Side-chain replacements in a minibinder against a BFN domain-containing protein

Target, a BFN domain-containing protein from unclassified Planctomycetota (possibly one domain of it): MVDVNLSRVVLYEGANRQYIYLREAEGERSFAIVIGTTEAYEIARVIRSDPPKRPLTHELLYRTIQAVGSEVIGVDIVRLERDTYYASLRVRPDGGEPVEIDARPSDAIAIALRARCPLRVARAVIDAAATD

Starting binder, 86 residues: NRRAEEEAREFFREFLREFGLGEEYLDDFLEIHEAKARGDYSPEVRRRADRLIEEIFRREGKEELLEEFAREFRRMIVVFADRRRQ

Predicted starting complex, target first:
Amino acid sequence: MVDVNLSRVVLYEGANRQYIYLREAEGERSFAIVIGTTEAYEIARVIRSDPPKRPLTHELLYRTIQAVGSEVIGVDIVRLERDTYYASLRVRPDGGEPVEIDARPSDAIAIALRARCPLRVARAVIDAAATD
Amino acid sequence: NRRAEEEAREFFREFLREFGLGEEYLDDFLEIHEAKARGDYSPEVRRRADRLIEEIFRREGKEELLEEFAREFRRMIVVFADRRRQ
């Protein structure tokens, strides 16, 4: 696993596809993931510290995890298959063992930004994705 | 913040390079994008951007790329993440 940070979100007005960029925390490599418009704007709102008046789905999900006594402990981008990225949202229930929940990278990252938890990428994924 | 500014410069350097433009134009486009990101995108600022794009692409002999560049630059908003929030 390689530690990464969200570098930026690129929003195109009127487009159905938006882009998030991840960058190695201790290196130079960067890669993009194509995501949906709704998720991209949610991520942008967190970055800008510009919350909507009412909690939307990602904020509600994060609050629900916390309300049941669980902790978001990390997000891993674990696999890339045929241009599809697979993420794992790692959650520790109160008094329990950590569990891994399959998620889209866009949704998992939206939660990771709220939790301020580590974001990681499997070495094989960044090796494949960062190729020009 | 300092890291966000560095990432913004690197991003727009790469963006310009994709259209064959050098670093001499970097500060001009970064200034216009920052005004747009602040919400300071008056008709005057937009007209300045349009004139700059037209002048540069004529000077460089790349008029066939003008419409694509202008469309992407005008409609693109880049939100740079602050590492302190991660």

The site comprised a target strand running from N5 to Y12, the adjoining E13, and a helical surface bearing A44, I47 and R48. The binder paired its own strand with this one, making backbone hydrogen bonds from R75, I77, V79 and A81 to target E13, L11, V9 and S7, respectively. All structures and binding effects described here, however plausible, were computed rather than measured. Each mutant was made from, and compared with, the best design so far, called the incumbent.

Replacing R with G at position 75 was predicted to improve binding, and this mutant became the incumbent. The arginine, at the end of the helix preceding the binder's strand, had packed against target E13. Glycine kept only the backbone hydrogen bond, and binder F11 also lost contact with target V10. Glycine's flexibility may have eased the transition from helix to strand.

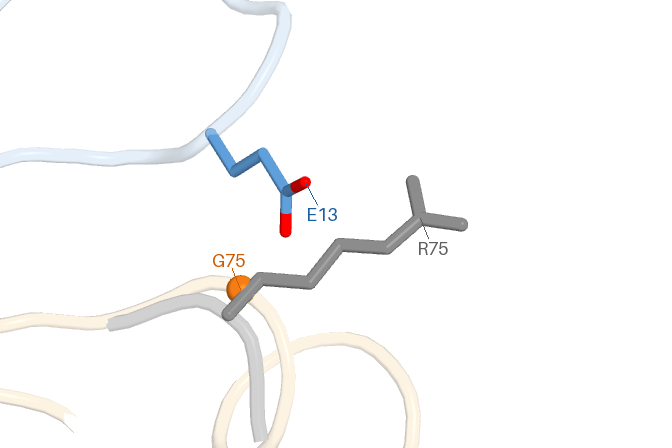
R to G at position 75 beside target E13, with the old side chain gray, the new one orange and the target blue. Throughout, dashed lines are the polar contacts of just the one model drawn; the description keeps to bonds found in a majority of the models.

The next mutant combined N to S at position 1 with R to P at position 83. It outperformed in silico and was retained. Position 1 had no steady target contact in either form. In the binder's C-terminal loop, R83 had lain near target R23, whereas proline only grazed target N5. Relief of charge repulsion was a plausible cause, although neither replacement was tested alone.

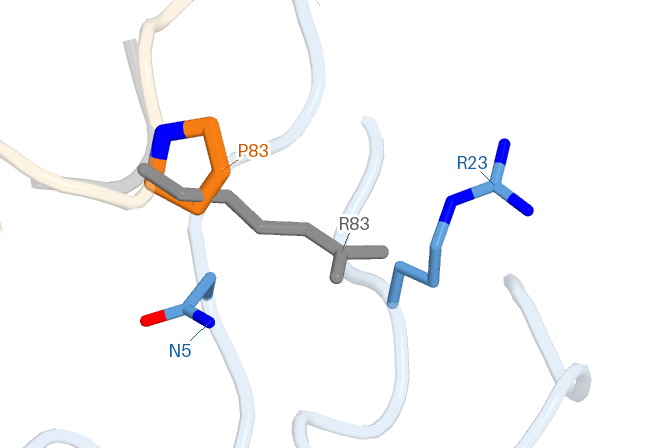
R to P at position 83, with target N5 and R23.

L to A at position 26 and V to F at position 79 together improved predicted binding and were carried forward. Position 26, in the second helix, stayed clear of the target. On the strand, V79 had packed against target I47 and R48; phenylalanine reached L11 and A44 as well, while preserving the backbone bond to V9. The ring probably filled this largely hydrophobic pocket better, though its contribution was not isolated.

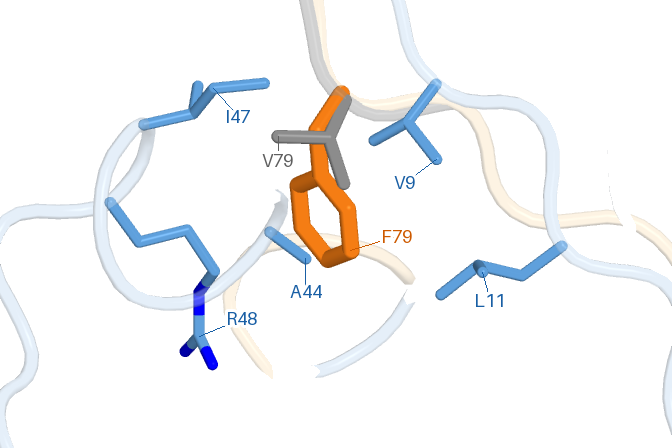
V to F at position 79, with target V9, L11, A44, I47 and R48.

E to R at position 6 with R to N at position 85 left predicted binding about the same, so the incumbent stood. Neither residue at position 6 engaged the target. Binder R85, in the terminal loop, had hydrogen-bonded to target S49 while lying near the like-charged R116. Asparagine shed both interactions and merely brushed R116, so loss and gain may have cancelled.

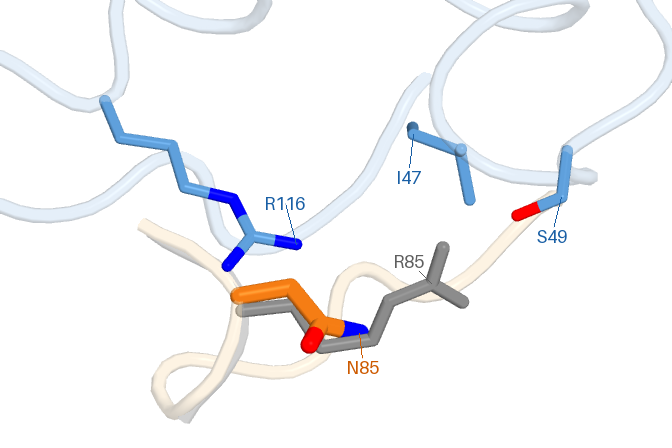
R to N at position 85, with target I47, S49 and R116.

Pairing F to Y at position 15 with R to N at position 85 also made no appreciable difference in silico and was not adopted. Position 15, in the first helix, made no steady target contact, and N85 behaved as before. New packing between binder E72 and target Y12 brought no evident benefit.

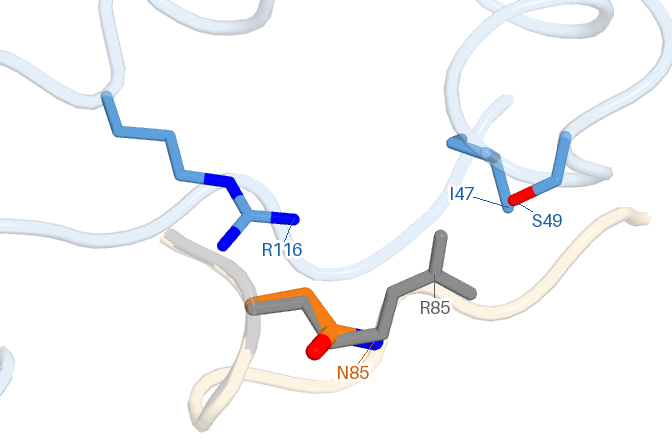
R to N at position 85 in this mutant, with target I47, S49 and R116.

A mutant carrying F to L at position 11, D to E at position 40 and V to I at position 78 underperformed severely in silico and was discarded. In the incumbent, binder F11 had packed against target R8, V78 had covered target R8 and V10, and D40 had no steady contact. Disturbed packing around R8 was one possibility, but the mutant yielded no reliable bound structure in which to check.

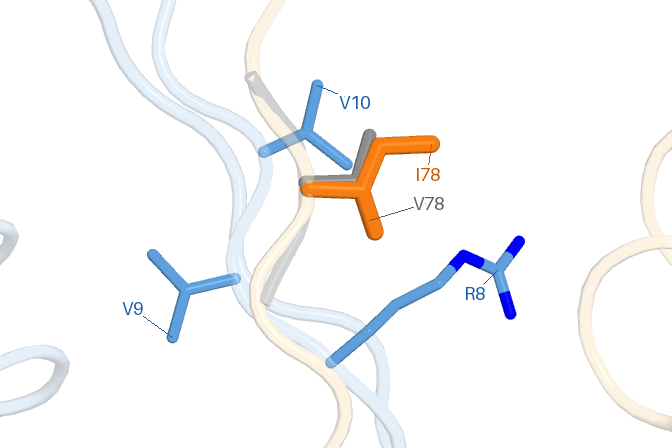
V to I at position 78, with target R8, V9 and V10.

F to H at position 80 plus Q to D at position 86 was predicted to impair binding greatly and was rejected. Binder F80 had rested on target R8, while the terminal Q86 had packed against target N5, L6 and L113 and hydrogen-bonded to the L6 backbone. The complex could not be modelled with confidence. A more polar ring and a short acid beside leucines might each have been unfavorable.

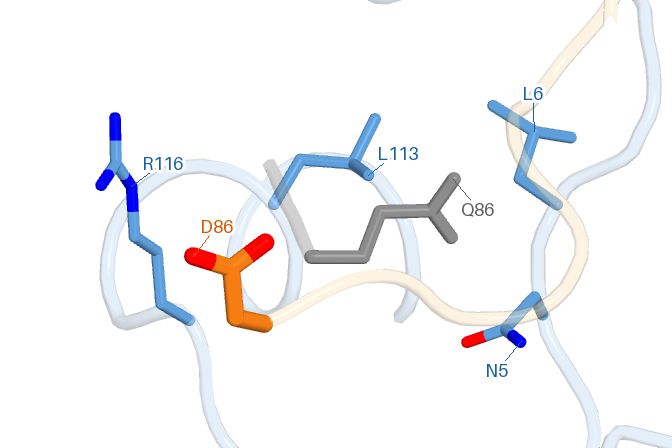
Q to D at position 86, laid onto the earlier design's pose, with target N5, L6, L113 and R116.

With A to Y at position 81 and R to K at position 85, the binder underperformed in silico, and the incumbent was kept. Tyrosine retained alanine's contacts with target L6, S7 and I47 and added L113. However, binder Q86 lost its hold on target N5 and L6, and K85 did not reproduce the hydrogen bond to target S49. The bulky ring may have displaced the binder's tail.

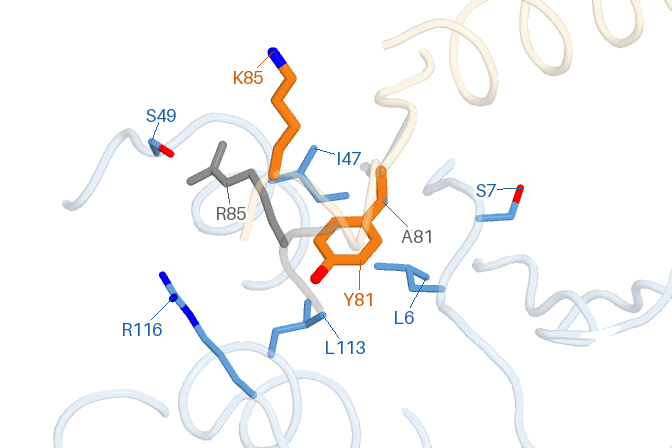
A to Y at position 81 and R to K at position 85, with target L6, S7, I47, S49, L113 and R116.

Replacing M with A at position 76 and F with E at position 79 sharply impaired predicted binding, and both were dropped. No dependable binding mode emerged. Alanine removed most of a side chain that had lain across target V10 and Y12, and glutamate offered a charge to the hydrophobic pocket formerly filled by F79. Either could have undermined the strand pairing.

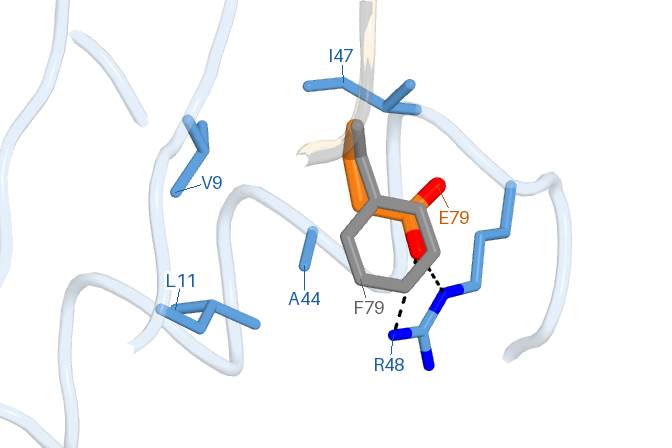
F to E at position 79, with target V9, L11, A44, I47 and R48.

Another mutant combined M to K at position 76, V to I at position 78 and A to G at position 81. It underperformed in silico and was set aside. K76 and I78 kept their predecessors' contacts, but glycine lost the packing on target L6 and I47. The binder's tail rearranged: D82 engaged target L6 and P83 met target V46, while Q86 lost its N5 contact and its bond to L6. The alanine methyl may have helped seat this segment.

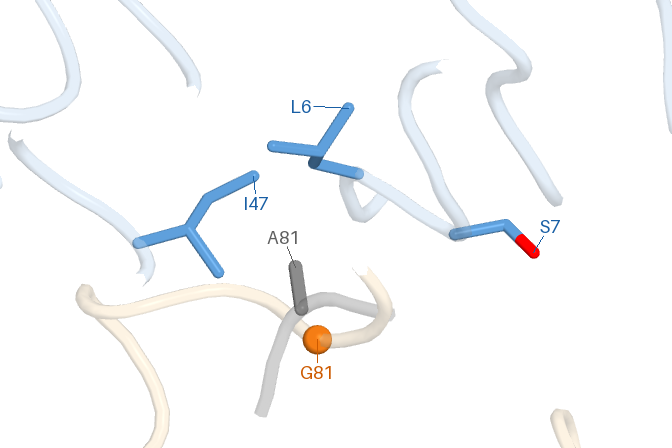
A to G at position 81, with target L6, S7 and I47.

F to I at position 79 with F to Y at position 80 was predicted to impair binding substantially, and the incumbent remained. I79 touched the same target residues as phenylalanine, Y80 still lay on target R8, and binder F11 regained target V10. These contacts did not explain the decline; the exact shape of one or both side chains may have mattered.

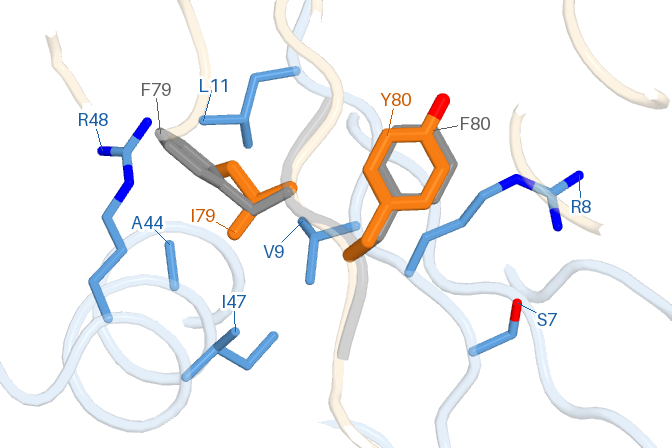
F to I at position 79 and F to Y at position 80, with target S7, R8, V9, L11, A44, I47 and R48.

I to R at position 77 and A to T at position 81 gave a mutant that underperformed by a wide margin in silico and was not kept. R77 preserved the backbone bond to target L11. Threonine added hydrogen bonds to the target backbone at L6 and S7, while binder Q86 lost target L113. Crowding at position 81 or a poorly accommodated charge at 77 might have outweighed the new bonds.

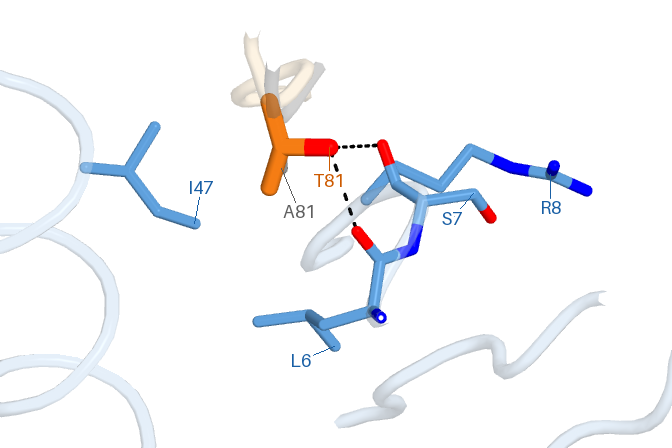
A to T at position 81, with target L6, S7, R8 and I47.

Predicted binding was impaired by A to R at position 37 together with F to S at position 80, so neither was retained. The second helix lost A37's light touch on target R48, and serine only skimmed target S7, R8 and I47. Binder E7 gained a salt bridge to target R8, but binder M76, F79 and A81 lost packing on target V10, I47 and L6, respectively. Removing the ring may have loosened the whole strand.

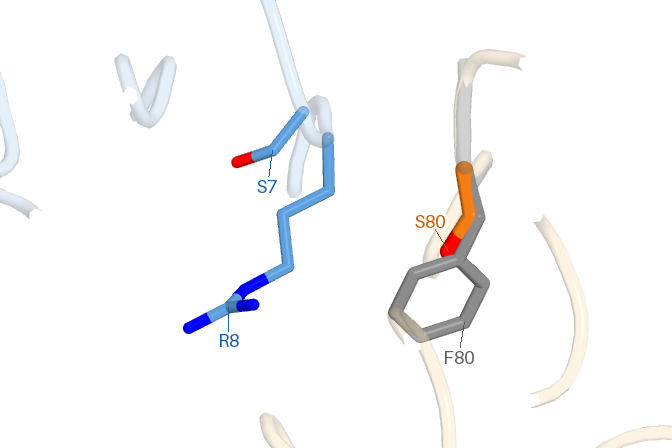
F to S at position 80, with target S7 and R8.

H to N at position 33 combined with R to N at position 85 outperformed in silico and became the incumbent. N85 again gave up the bond to target S49 and the repulsion from target R116. Position 33 made no steady target contact, but its neighbor E34 formed a salt bridge with target R48. Because N85 had brought no gain in earlier pairings, an indirect effect of N33, alone or with N85, seemed likely.

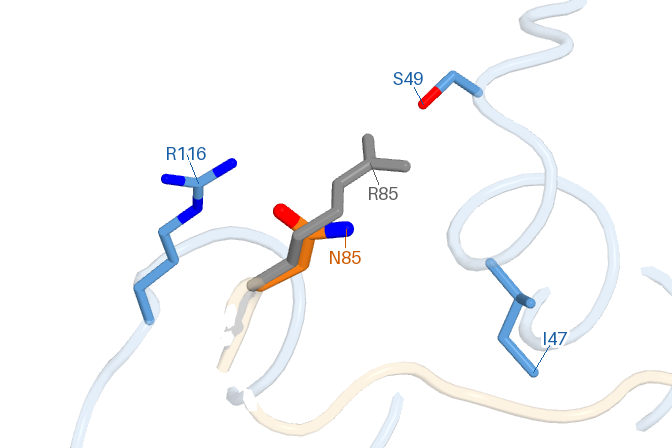
R to N at position 85 in the mutant carrying N33, with target I47, S49 and R116.

A mutant with E to D at position 34, F to K at position 79 and A to I at position 81 was predicted to impair binding severely and was rejected. Its placement on the target was uncertain. The replacements shortened the acid that had reached target R48, brought a positive charge to the pocket beside that arginine, and enlarged the residue facing target L6 and I47. Their effects could not be separated.

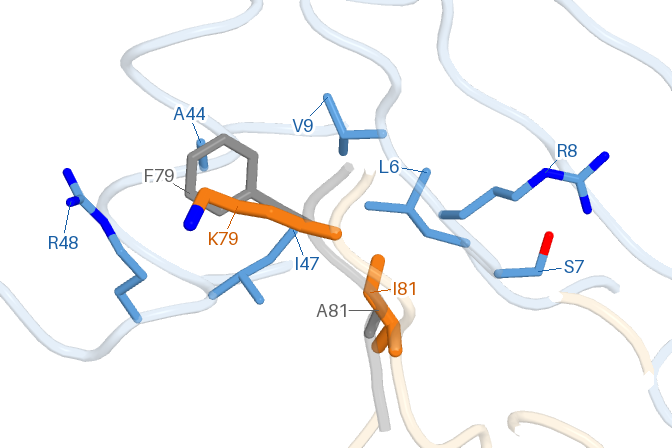
F to K at position 79 and A to I at position 81, with target L6, S7, R8, V9, A44, I47 and R48.

I to T at position 56 was essentially neutral in silico, leaving the incumbent in place. This third-helix position had no steady target contact before or after. The salt bridge from binder E34 to target R48 disappeared, suggesting that it was dispensable.

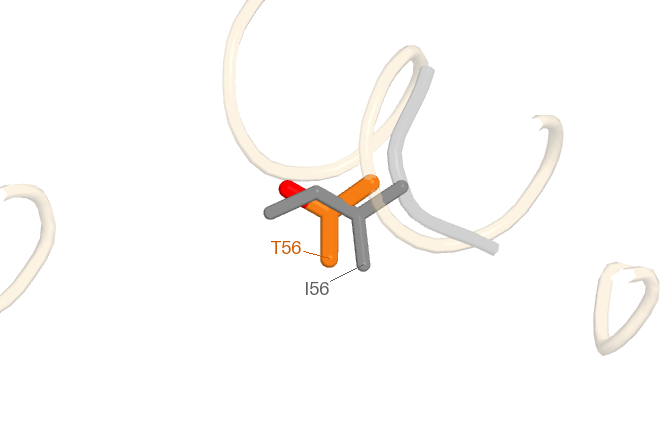
I to T at position 56, with no target residue close enough to be drawn.

A to M at position 4, F to Y at position 15 and V to L at position 45 jointly improved predicted binding and were adopted. None of these helical positions contacted the target steadily. Binder P83 now packed on target N5, and the E34 salt bridge was lost. The gain may have come from packing within the binder, but no single replacement could be credited.

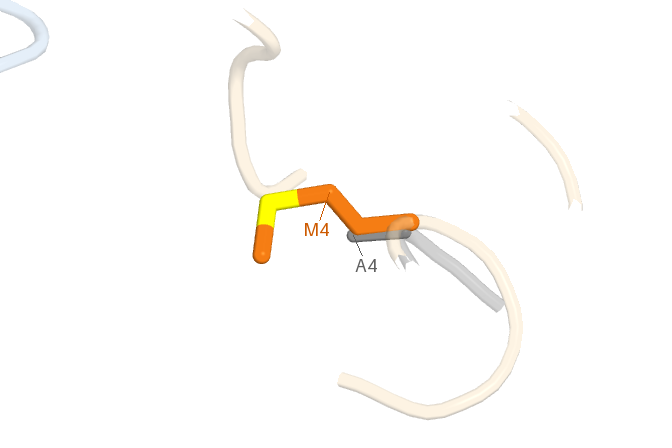
A to M at position 4, with no target residue close enough to be drawn.

F to V at position 11, F to W at position 80 and P to I at position 83 greatly underperformed in silico and were not carried forward. V11 and W80 both still met target R8, but I83 had only marginal contact with target N5. Binder A81 gained packing on target S7, while Q86 lost target L113. These modest shifts did not fully account for so large a decline.

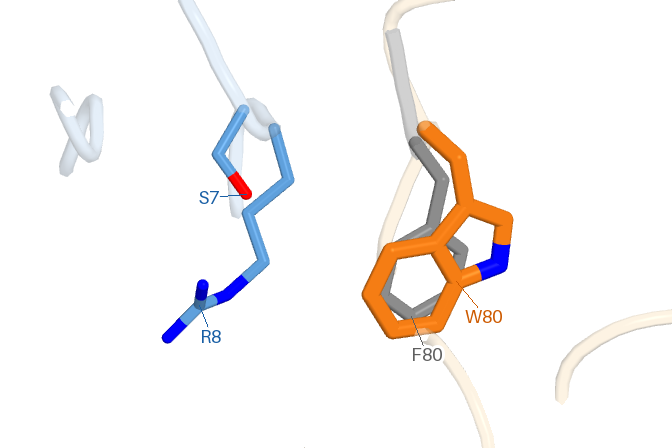
F to W at position 80, with target S7 and R8.

The best design overall carried S1, M4, Y15, A26, N33, L45, G75, F79, P83 and N85. It far outperformed the starting binder in silico, and its interface was predicted with confidence.

Final binder: SRRMEEEAREFFREYLREFGLGEEYADDFLEINEAKARGDYSPELRRRADRLIEEIFRREGKEELLEEFAREFRGMIVFFADPRNQ

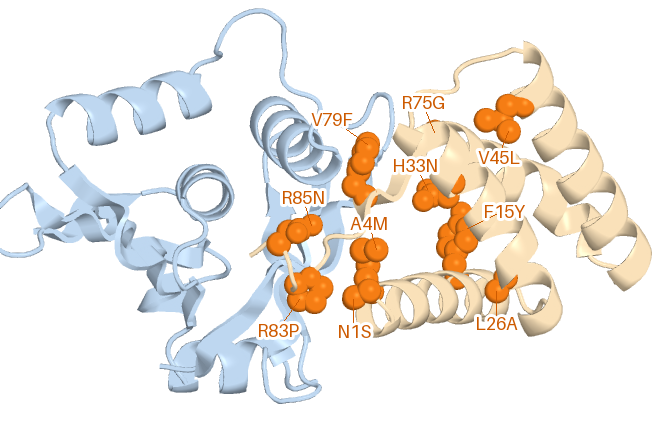
The final complex, with the target pale blue, the binder pale orange and side chains that differ from the start shown as orange spheres.

The predictions favored a binder strand paired with target S7, V9, L11 and E13 through the backbones of A81, F79, I77 and G75. Phenylalanine suited position 79, in the pocket of target L11, A44, I47 and R48, and positions 11 and 80, against target R8. Hydrophobic M76 and V78 covered target V10, with M76 also reaching Y12. Alanine suited position 81, against target L6 and I47, while P83 and Q86 held the tail at target N5, L6 and L113. At the periphery, binder E7 engaged target S7 and R23, binder R3 bonded to the backbone of target E24, A25 and G27, and the backbone of binder A37 and R38 met target R48.

The predictions argued against a charge at position 79, a larger or smaller residue at 81, and even conservative replacement of the interface phenylalanines. Those cautions came from mutants with several replacements, so they remained inferences about individual positions.